The target is a bacterial RNA-binding S4 domain-containing protein.

Target sequence: MEKCRIDKWLWAIRCYKTRSAASEAATSGKVKVDGQAVKASYMVTVGKTVAVRKGVVTYTYKVLGLIEKRVGAAVAREHYEDLTPPEELDKLKMDSLLPAAFRERGTGRPTKKERRDIDKFNRN

Starting minibinder sequence: PSEEEKKERELEDLKEAVRLLVRFMEFPRREGYFDKYNIFYIMRKYRMFKEVMKELKEQGFSEEEADEMERVLDSEMDKFLKKAEKKNQ

The two are predicted to dock like this:
């Protein structure tokens, strides 16, 4: 096998619990391969770098092997290398250091004001 | 543990959380510290920490330490925004 669909691969390696969830992630722009957003039907190959945004964390995987069937976790780990920067995982640690009442603050969609504030820094 | 000990631990946890946020501001990477999502994350967390420090000061608890954390965070946020503006030009 020289290539397989990215949504099938993400499901097979247990990144998502269902094929549908993997497909929705790709369709909504949460999946990038070598820095470019891809459709669920994108055919991924060994050696590509896959980035998946889940909430505030972006997980990064190198494709080591192609599988199209969902396997147990130990076998799944043989098919990818986890390249996620420790700084991304520290986002979860930061939240755990806050009192519960404050952990919920600042979640949800950007407000109109927040969008304006951000857009002045990212005009391209 | 006493109420004082619980509040002291909470303060130390807040100091560690501030250090982690400063680290995000000081560690720009191609993977996204200056993309729209990461700027949004940092700005939201900065505002949240400002609210936490305001509440600590209103309770009269740890005003000096809250002021110090706020000064550090404001300084680092200013540096971050200036870097983000330069990259966007």
């Amino acid at each position: 096998m020289e290539k397989c669909r990215i949504d099938k691969w993400l499901w097979a390696i247990r990144c998502y619990k269902t094929r549908s969830a993997a497909s929705e992630a790709a369709t909504s722009g949460k999946v990038k391969v070598d820095g470019q957003a891809v459709k669920a039907s994108y055919m991924v190959t060994v050696g590509k770098t896959v980035a998946v945004r889940k909430g505030v964390v972006t997980y990064t995987y190198k494709v080591l092997g192609l599988i199209e069937k969902r396997v147990g976790a130990a076998v799944a780990r043989e098919h990818y290398e986890d390249l996620t920067p420790p700084e991304e995982l520290d986002k979860l640690k930061m939240d755990s250091l806050l009192p519960a009442a404050f952990r919920e603050r600042g979640t949800g969609r950007p407000t109109k004001k927040e969008r304006r504030d951000i857009d002045k820094f990212n005009r391209n | 543990p006493s109420e004082e000990e619980k509040k002291e631990r909470e303060l130390e946890d807040l100091k560690e959380a501030v250090r982690l946020l400063v680290r995000f501001m000081e560690f720009p990477r191609r993977e996204g510290y200056f993309d729209k999502y990461n700027i949004f994350y940092i700005m939201r967390k900065y505002r949240m920490f400002k609210e936490v420090m305001k509440e600590l000061k209103e309770q009269g608890f740890s005003e000096e330490e809250a002021d110090e954390m706020e000064r550090v965070l404001d300084s680092e946020m200013d540096k971050f925004l200036k870097k983000a503006e330069k990259k966007n030009q």

Nothing here has been measured: structures and effects on binding alike are computed predictions.

The first mutant gives the binder tryptophan in place of Phe49 and methionine in place of Glu51, both in helix 2. Neither old residue has assignable contacts, because the starting design, the initial baseline, cannot be placed reliably on the target. The calculation disfavors the pair. The mutant's placement is also uncertain, leaving no structural explanation.

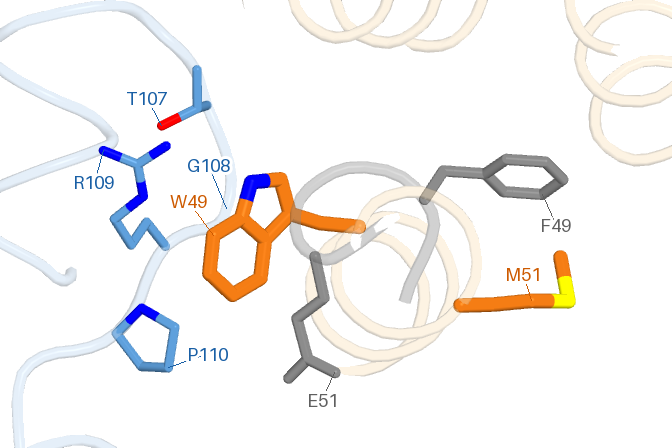
Tryptophan in place of Phe49 and methionine in place of Glu51, with target Thr107 to Pro110; old side chains are gray, new ones orange and target residues blue. The close-ups each come from a single predicted structure, whose polar contacts are dashed; the text follows the consensus of the predictions, so the two can differ.

In helix 1, the next mutant has phenylalanine in place of Glu10 and proline in place of Asp13, whose partners are likewise unknown. Predicted binding hardly changes. No dependable binding mode emerges, and the baseline stays.

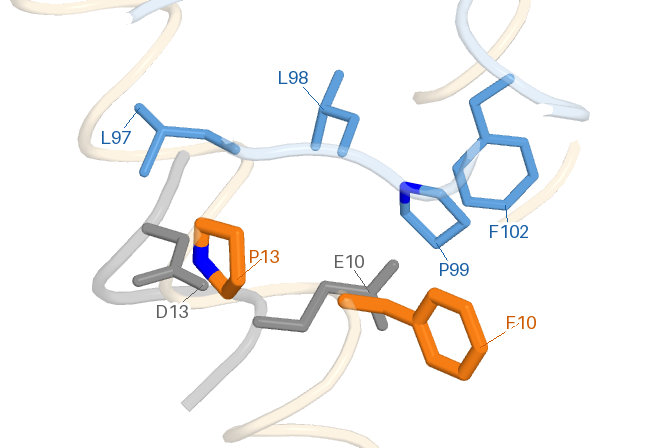
Phenylalanine in place of Glu10 and proline in place of Asp13, with target Leu97, Leu98, Pro99 and Phe102.

A lone swap puts asparagine in place of Arg44, a helix 2 residue with no established contacts. This is a predicted gain and becomes the baseline. The binder now takes a defined position, though Asn44 only grazes the target's Gly106. The benefit may therefore come from removing a long, positive side chain near an arginine-rich stretch of the target.

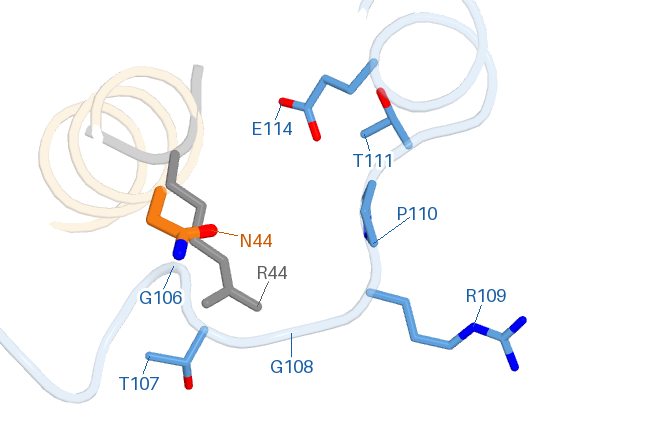
Asparagine in place of Arg44, with target Gly106 to Thr111 and Glu114.

Aspartate in place of Glu10 in helix 1 comes with tryptophan in place of Tyr33 in a loop. Neither old residue touches the target consistently. The mutant is predicted to bind worse and is dropped. Its placement becomes uncertain, which the contacts at these positions do not explain.

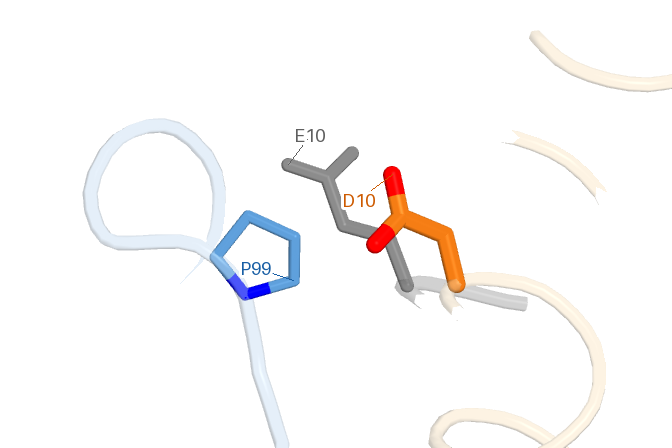
Aspartate in place of Glu10, with target Pro99.

Next come phenylalanine in place of Ala17 in helix 1 and aspartate in place of Phe40 in helix 2. Ala17 rests on the target's Leu98, and Phe40 on its Ile118. The pair is expected to enhance affinity, and both swaps enter the baseline. Asp40 has no lasting contact, but Phe17 spans the target's Met94, Leu97 and Leu98, a hydrophobic patch that a ring plausibly covers better than a methyl group. The binder's Arg23 also gains a salt bridge to target Glu87, and its Glu51 and Val52 reach target Phe102 and Pro99 respectively, while its Arg47 loses a bridge to target Glu114.

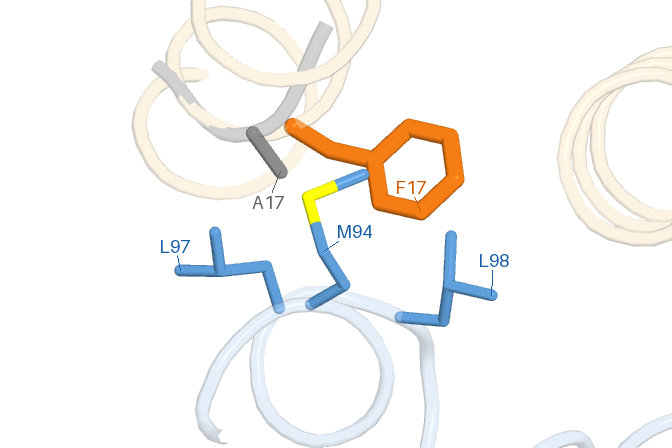
Phenylalanine in place of Ala17, with target Met94, Leu97 and Leu98.

Another mutant has alanine in place of Phe17, on that patch, and glutamate in place of Gln59, a helix 2 residue without a steady partner. The result is a predicted loss, so the baseline stands. Ala17 reaches the target's Leu97 and Leu98 but not Met94, and the contacts just gained by the binder's Arg23, Glu51 and Val52 disappear. Reduced hydrophobic coverage is the likely cause, although the swaps are not tested separately.

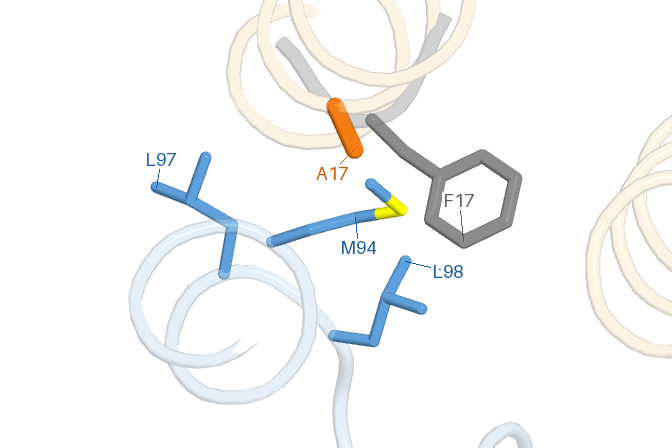
Alanine in place of Phe17, with target Met94, Leu97 and Leu98.

Glutamate in place of Gln59 is then paired with aspartate in place of Tyr37, also in helix 2. The tyrosine lies against the target's Arg53 and Val56 and hydrogen-bonds to the backbone of its Gly55 and Val56. The swaps are predicted to be tolerated but offer no advantage, and are not kept. The binder shifts, with Asp37 forming a salt bridge to target Arg53 and Glu59 to target Arg116. These charge pairs may offset the lost tyrosine contacts.

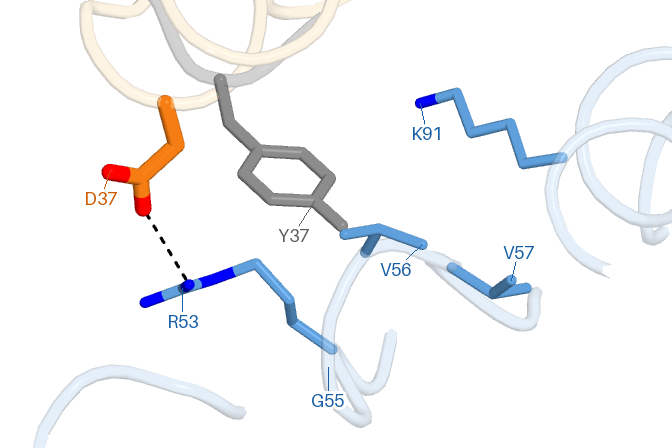
Aspartate in place of Tyr37, with target Arg53, Gly55 and Val56.

Tryptophan in place of Leu20 in helix 1 accompanies methionine in place of Glu51. Leu20 nestles among the target's Asp90, Lys93 and Met94, while Glu51 touches its Phe102. A large predicted loss follows, and the baseline is unchanged. The mutant can no longer be positioned with confidence. Tryptophan may be too bulky for the leucine's site, though the methionine could share the blame.

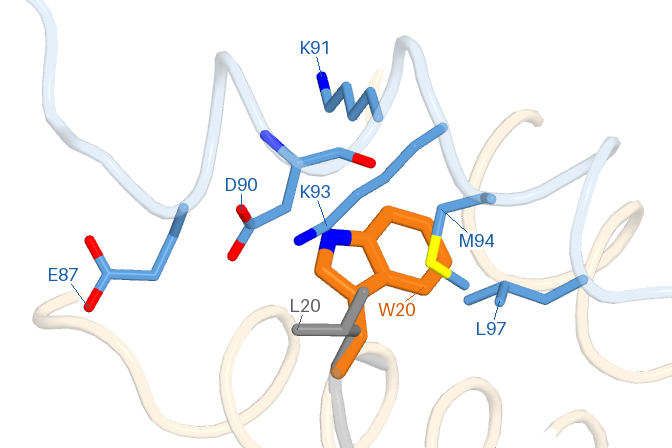
Tryptophan in place of Leu20, with target Asp90, Lys93 and Met94.

Helix 2 next receives tryptophan in place of Tyr41 and proline in place of Val52. Tyr41 contacts the target's Val56 and Lys91, and Val52 its Pro99 and Phe102. Predicted affinity stays about level, and neither swap is adopted. In a shifted complex, Trp41 adds target Met94, Pro52 loses target Pro99, and the binder's Leu14 reaches target Pro99 and Phe102. The gains and losses may simply cancel.

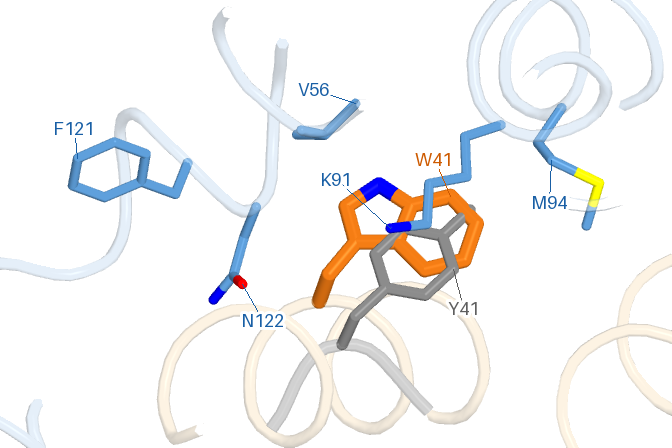
Tryptophan in place of Tyr41, with target Val56, Lys91 and Met94.

Valine in place of Phe17 and aspartate in place of Tyr37 alter both the ring on the hydrophobic patch and the ring beside target Arg53 and Val56. This mutant is disfavored by the calculation and set aside. The binder shifts, and Val17 keeps the phenylalanine's partners, presumably covering them less fully. Asp37 now merely brushes target Arg53, with no salt bridge to make up for the tyrosine.

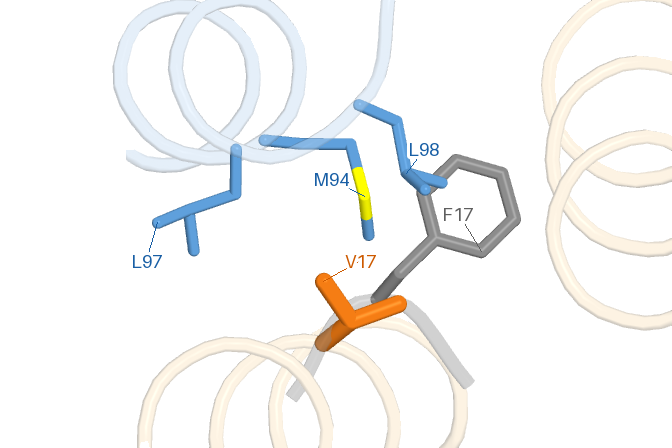
Valine in place of Phe17, with target Met94, Leu97 and Leu98.

Valine in place of Phe17 is also combined with histidine in place of Arg23, a helix 1 residue that forms salt bridges with the target's Glu87 and Asp90. The combination is expected to reduce affinity and is discarded. Val17 again meets the hydrophobic patch, but His23 scarcely reaches target Glu87. The target's Lys93 gains a bridge to the binder's Glu16, yet also lies near the binder's like-charged Arg19. Both the smaller side chain at 17 and the lost arginine bridges probably count.

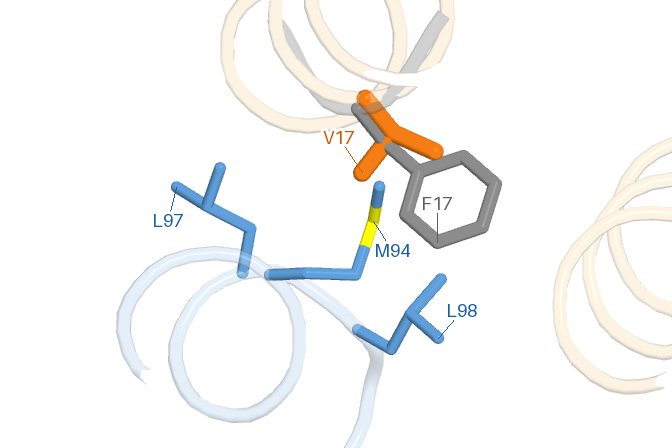
Valine in place of Phe17, shown with Met94, Leu97 and Leu98 of the target.

Histidine in place of Phe17, on the same patch, is tried with lysine in place of Glu58, which makes no regular contact from helix 2. Together they are predicted to be damaging, and the baseline holds. No reliable binding mode remains. A polar ring probably suits methionine and leucine poorly, though the charge reversal may also matter.

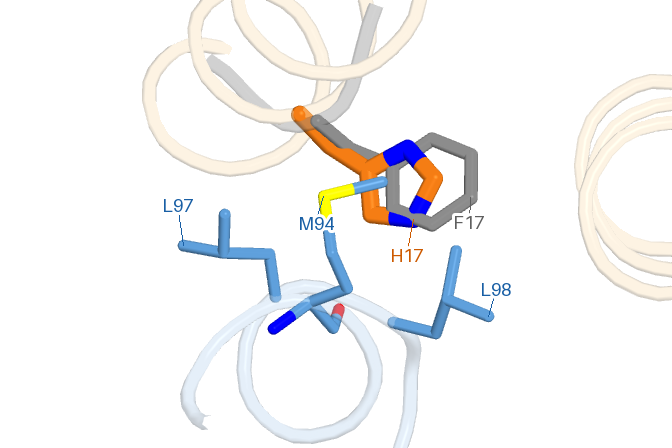
Histidine in place of Phe17, with target Met94, Leu97 and Leu98.

The next mutant has glutamine in place of Met48 and methionine in place of Glu55, both in helix 2. Met48 touches target Leu98; Glu55 lies against target Phe102 and forms a salt bridge with target Arg115. The calculation favors this mutant, making it the baseline. Gln48 keeps the contact with Leu98, and Met55 meets the target's Phe102 and Arg105. As the binder shifts, its Phe24 gains target Asp90 and Met94 and its Tyr41 hydrogen-bonds to the backbone of target Lys91, although its Arg23 loses the bridge to Asp90. Flexible, nonpolar methionine may suit the aromatic neighbor better than glutamate, but neither swap can be credited alone.

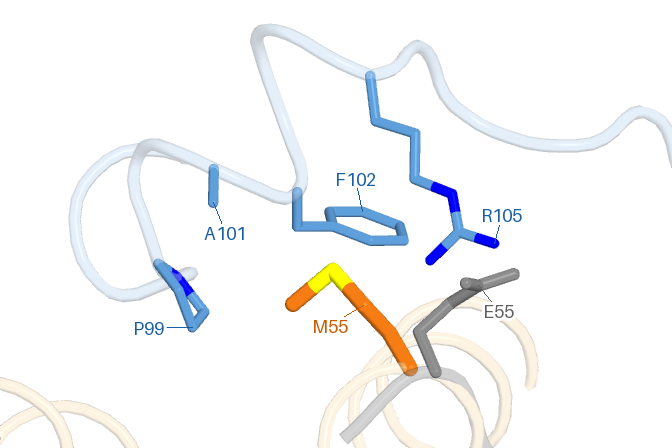
Methionine in place of Glu55, with target Pro99, Ala101, Phe102 and Arg105.

Tryptophan in place of Glu16 in helix 1 comes with asparagine in place of Lys36 in helix 2. The old residues touch the target's Leu97 and Asn122 respectively. Binding is predicted to worsen, so neither swap stays. Trp16 finds no partner beyond Leu97, Asn36 has no steady contact, and the binder's Arg47 leaves target Pro110. The added bulk apparently does not repay these losses.

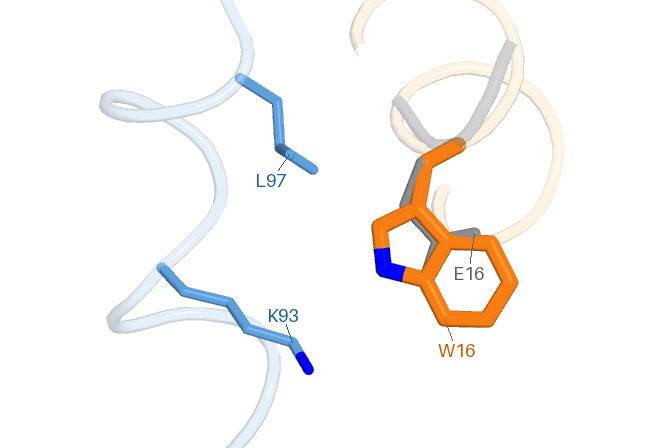
Tryptophan in place of Glu16, with target Lys93 and Leu97.

Valine in place of Met43 in helix 2 is joined by methionine in place of Ala84 in helix 3. Met43 rests on target Ile118, whereas Ala84 has no consistent partner. This is a predicted loss, leaving the baseline as it is. Val43 retains Ile118 and Met84 reaches target Phe121, so the local contacts do not explain the result. Repacking around target Met94 may contribute, as it exchanges the binder's Phe24 and Lys45 for Leu21 and Tyr41.

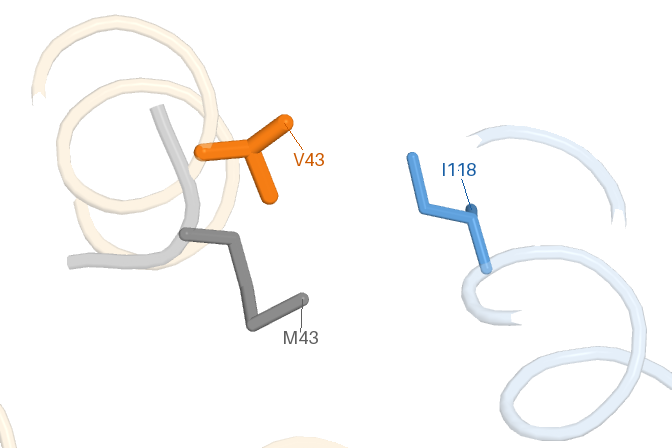
Valine in place of Met43, with target Ile118.

Another mutant carries valine in place of Pro28 in helix 1 and lysine in place of Glu51. Pro28 makes no lasting contact, and Glu51 lies on target Phe102. The pair is predicted to be advantageous and joins the baseline. Val28 gains no partner, and Lys51 still meets Phe102. The binder shifts, however: its Arg30 forms a salt bridge with target Glu87, its Arg23 moves from Glu87 to target Asp90, and its Phe24 leaves target Asp90 and Met94. Removing proline may steady the helix, but the lysine's share cannot be separated.

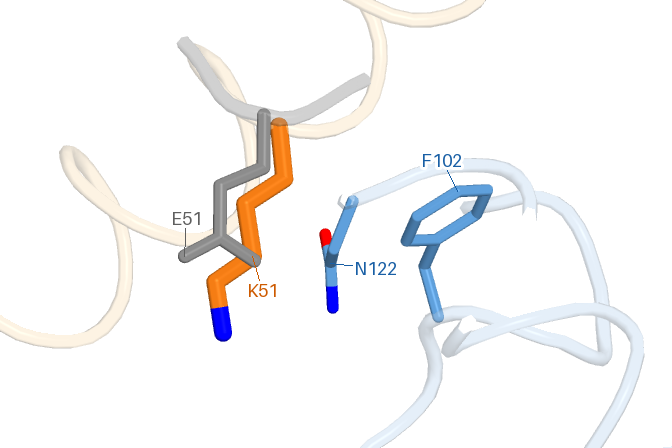
Lysine in place of Glu51, with target Phe102 and Asn122.

Histidine in place of Tyr41 is paired with proline in place of Lys51. Tyr41 now contacts the target's Val56, Lys91 and Met94, and Lys51 its Phe102. The mutant is predicted to bind worse and is not kept. Pro51 still touches Phe102, but His41 retains only Lys91, and in the shifted complex the binder's Tyr37 loses its hold on target Gly55 and Val56. The smaller ring, a proline distorting helix 2, or both could be responsible.

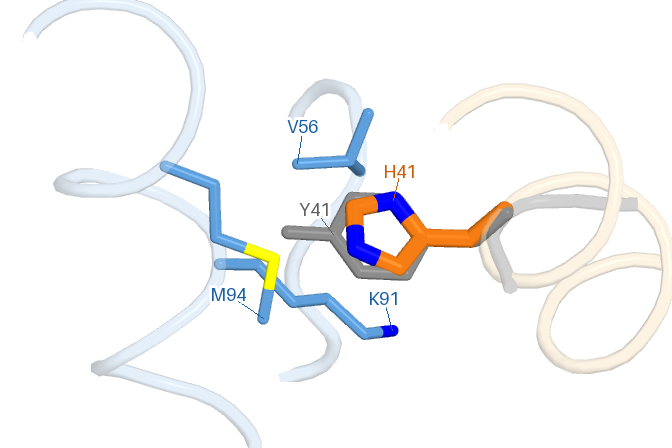
Histidine in place of Tyr41, with target Val56, Lys91 and Met94.

The best design overall thus carries Phe17, Val28, Asp40, Asn44, Gln48, Lys51 and Met55. It is predicted to bind far better than the starting design, and its interface is modelled with confidence.

Final sequence: PSEEEKKERELEDLKEFVRLLVRFMEFVRREGYFDKYNIDYIMNKYRQFKKVMKMLKEQGFSEEEADEMERVLDSEMDKFLKKAEKKNQ

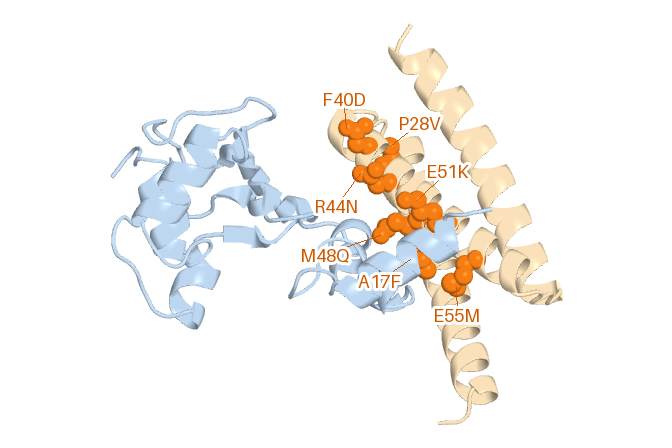
The whole final complex, with the target pale blue, the binder pale orange and side chains that differ from the start as orange spheres.

Against this target, the predictions favor hydrophobic cover for its Met94, Leu97 and Leu98, supplied in the binder's helix 1 by a large nonpolar ring at position 17, with Leu20 and Leu21 alongside. Farther along that helix, Phe24 and Phe27 lie against target Glu87, while arginines at 23 and 30 pair with target Asp90 and Glu87.

In the binder's helix 2, they favor large aromatic residues at 37 and 41 beside target Val56, with Tyr37 hydrogen-bonding to the target backbone, and asparagine over arginine at 44. The binder's Lys45 pairs with target Asp95. Its Lys51, Val52 and Met55 offer nonpolar surface to target Phe102, whose backbone hydrogen-bonds to the binder's Gln48.

The binder changes to avoid are smaller or polar residues at 17, tryptophan at 20, histidine at 23 or 41, and proline at 51. Each appears only alongside another swap, so these cautions are inferences from the predicted behavior of pairs.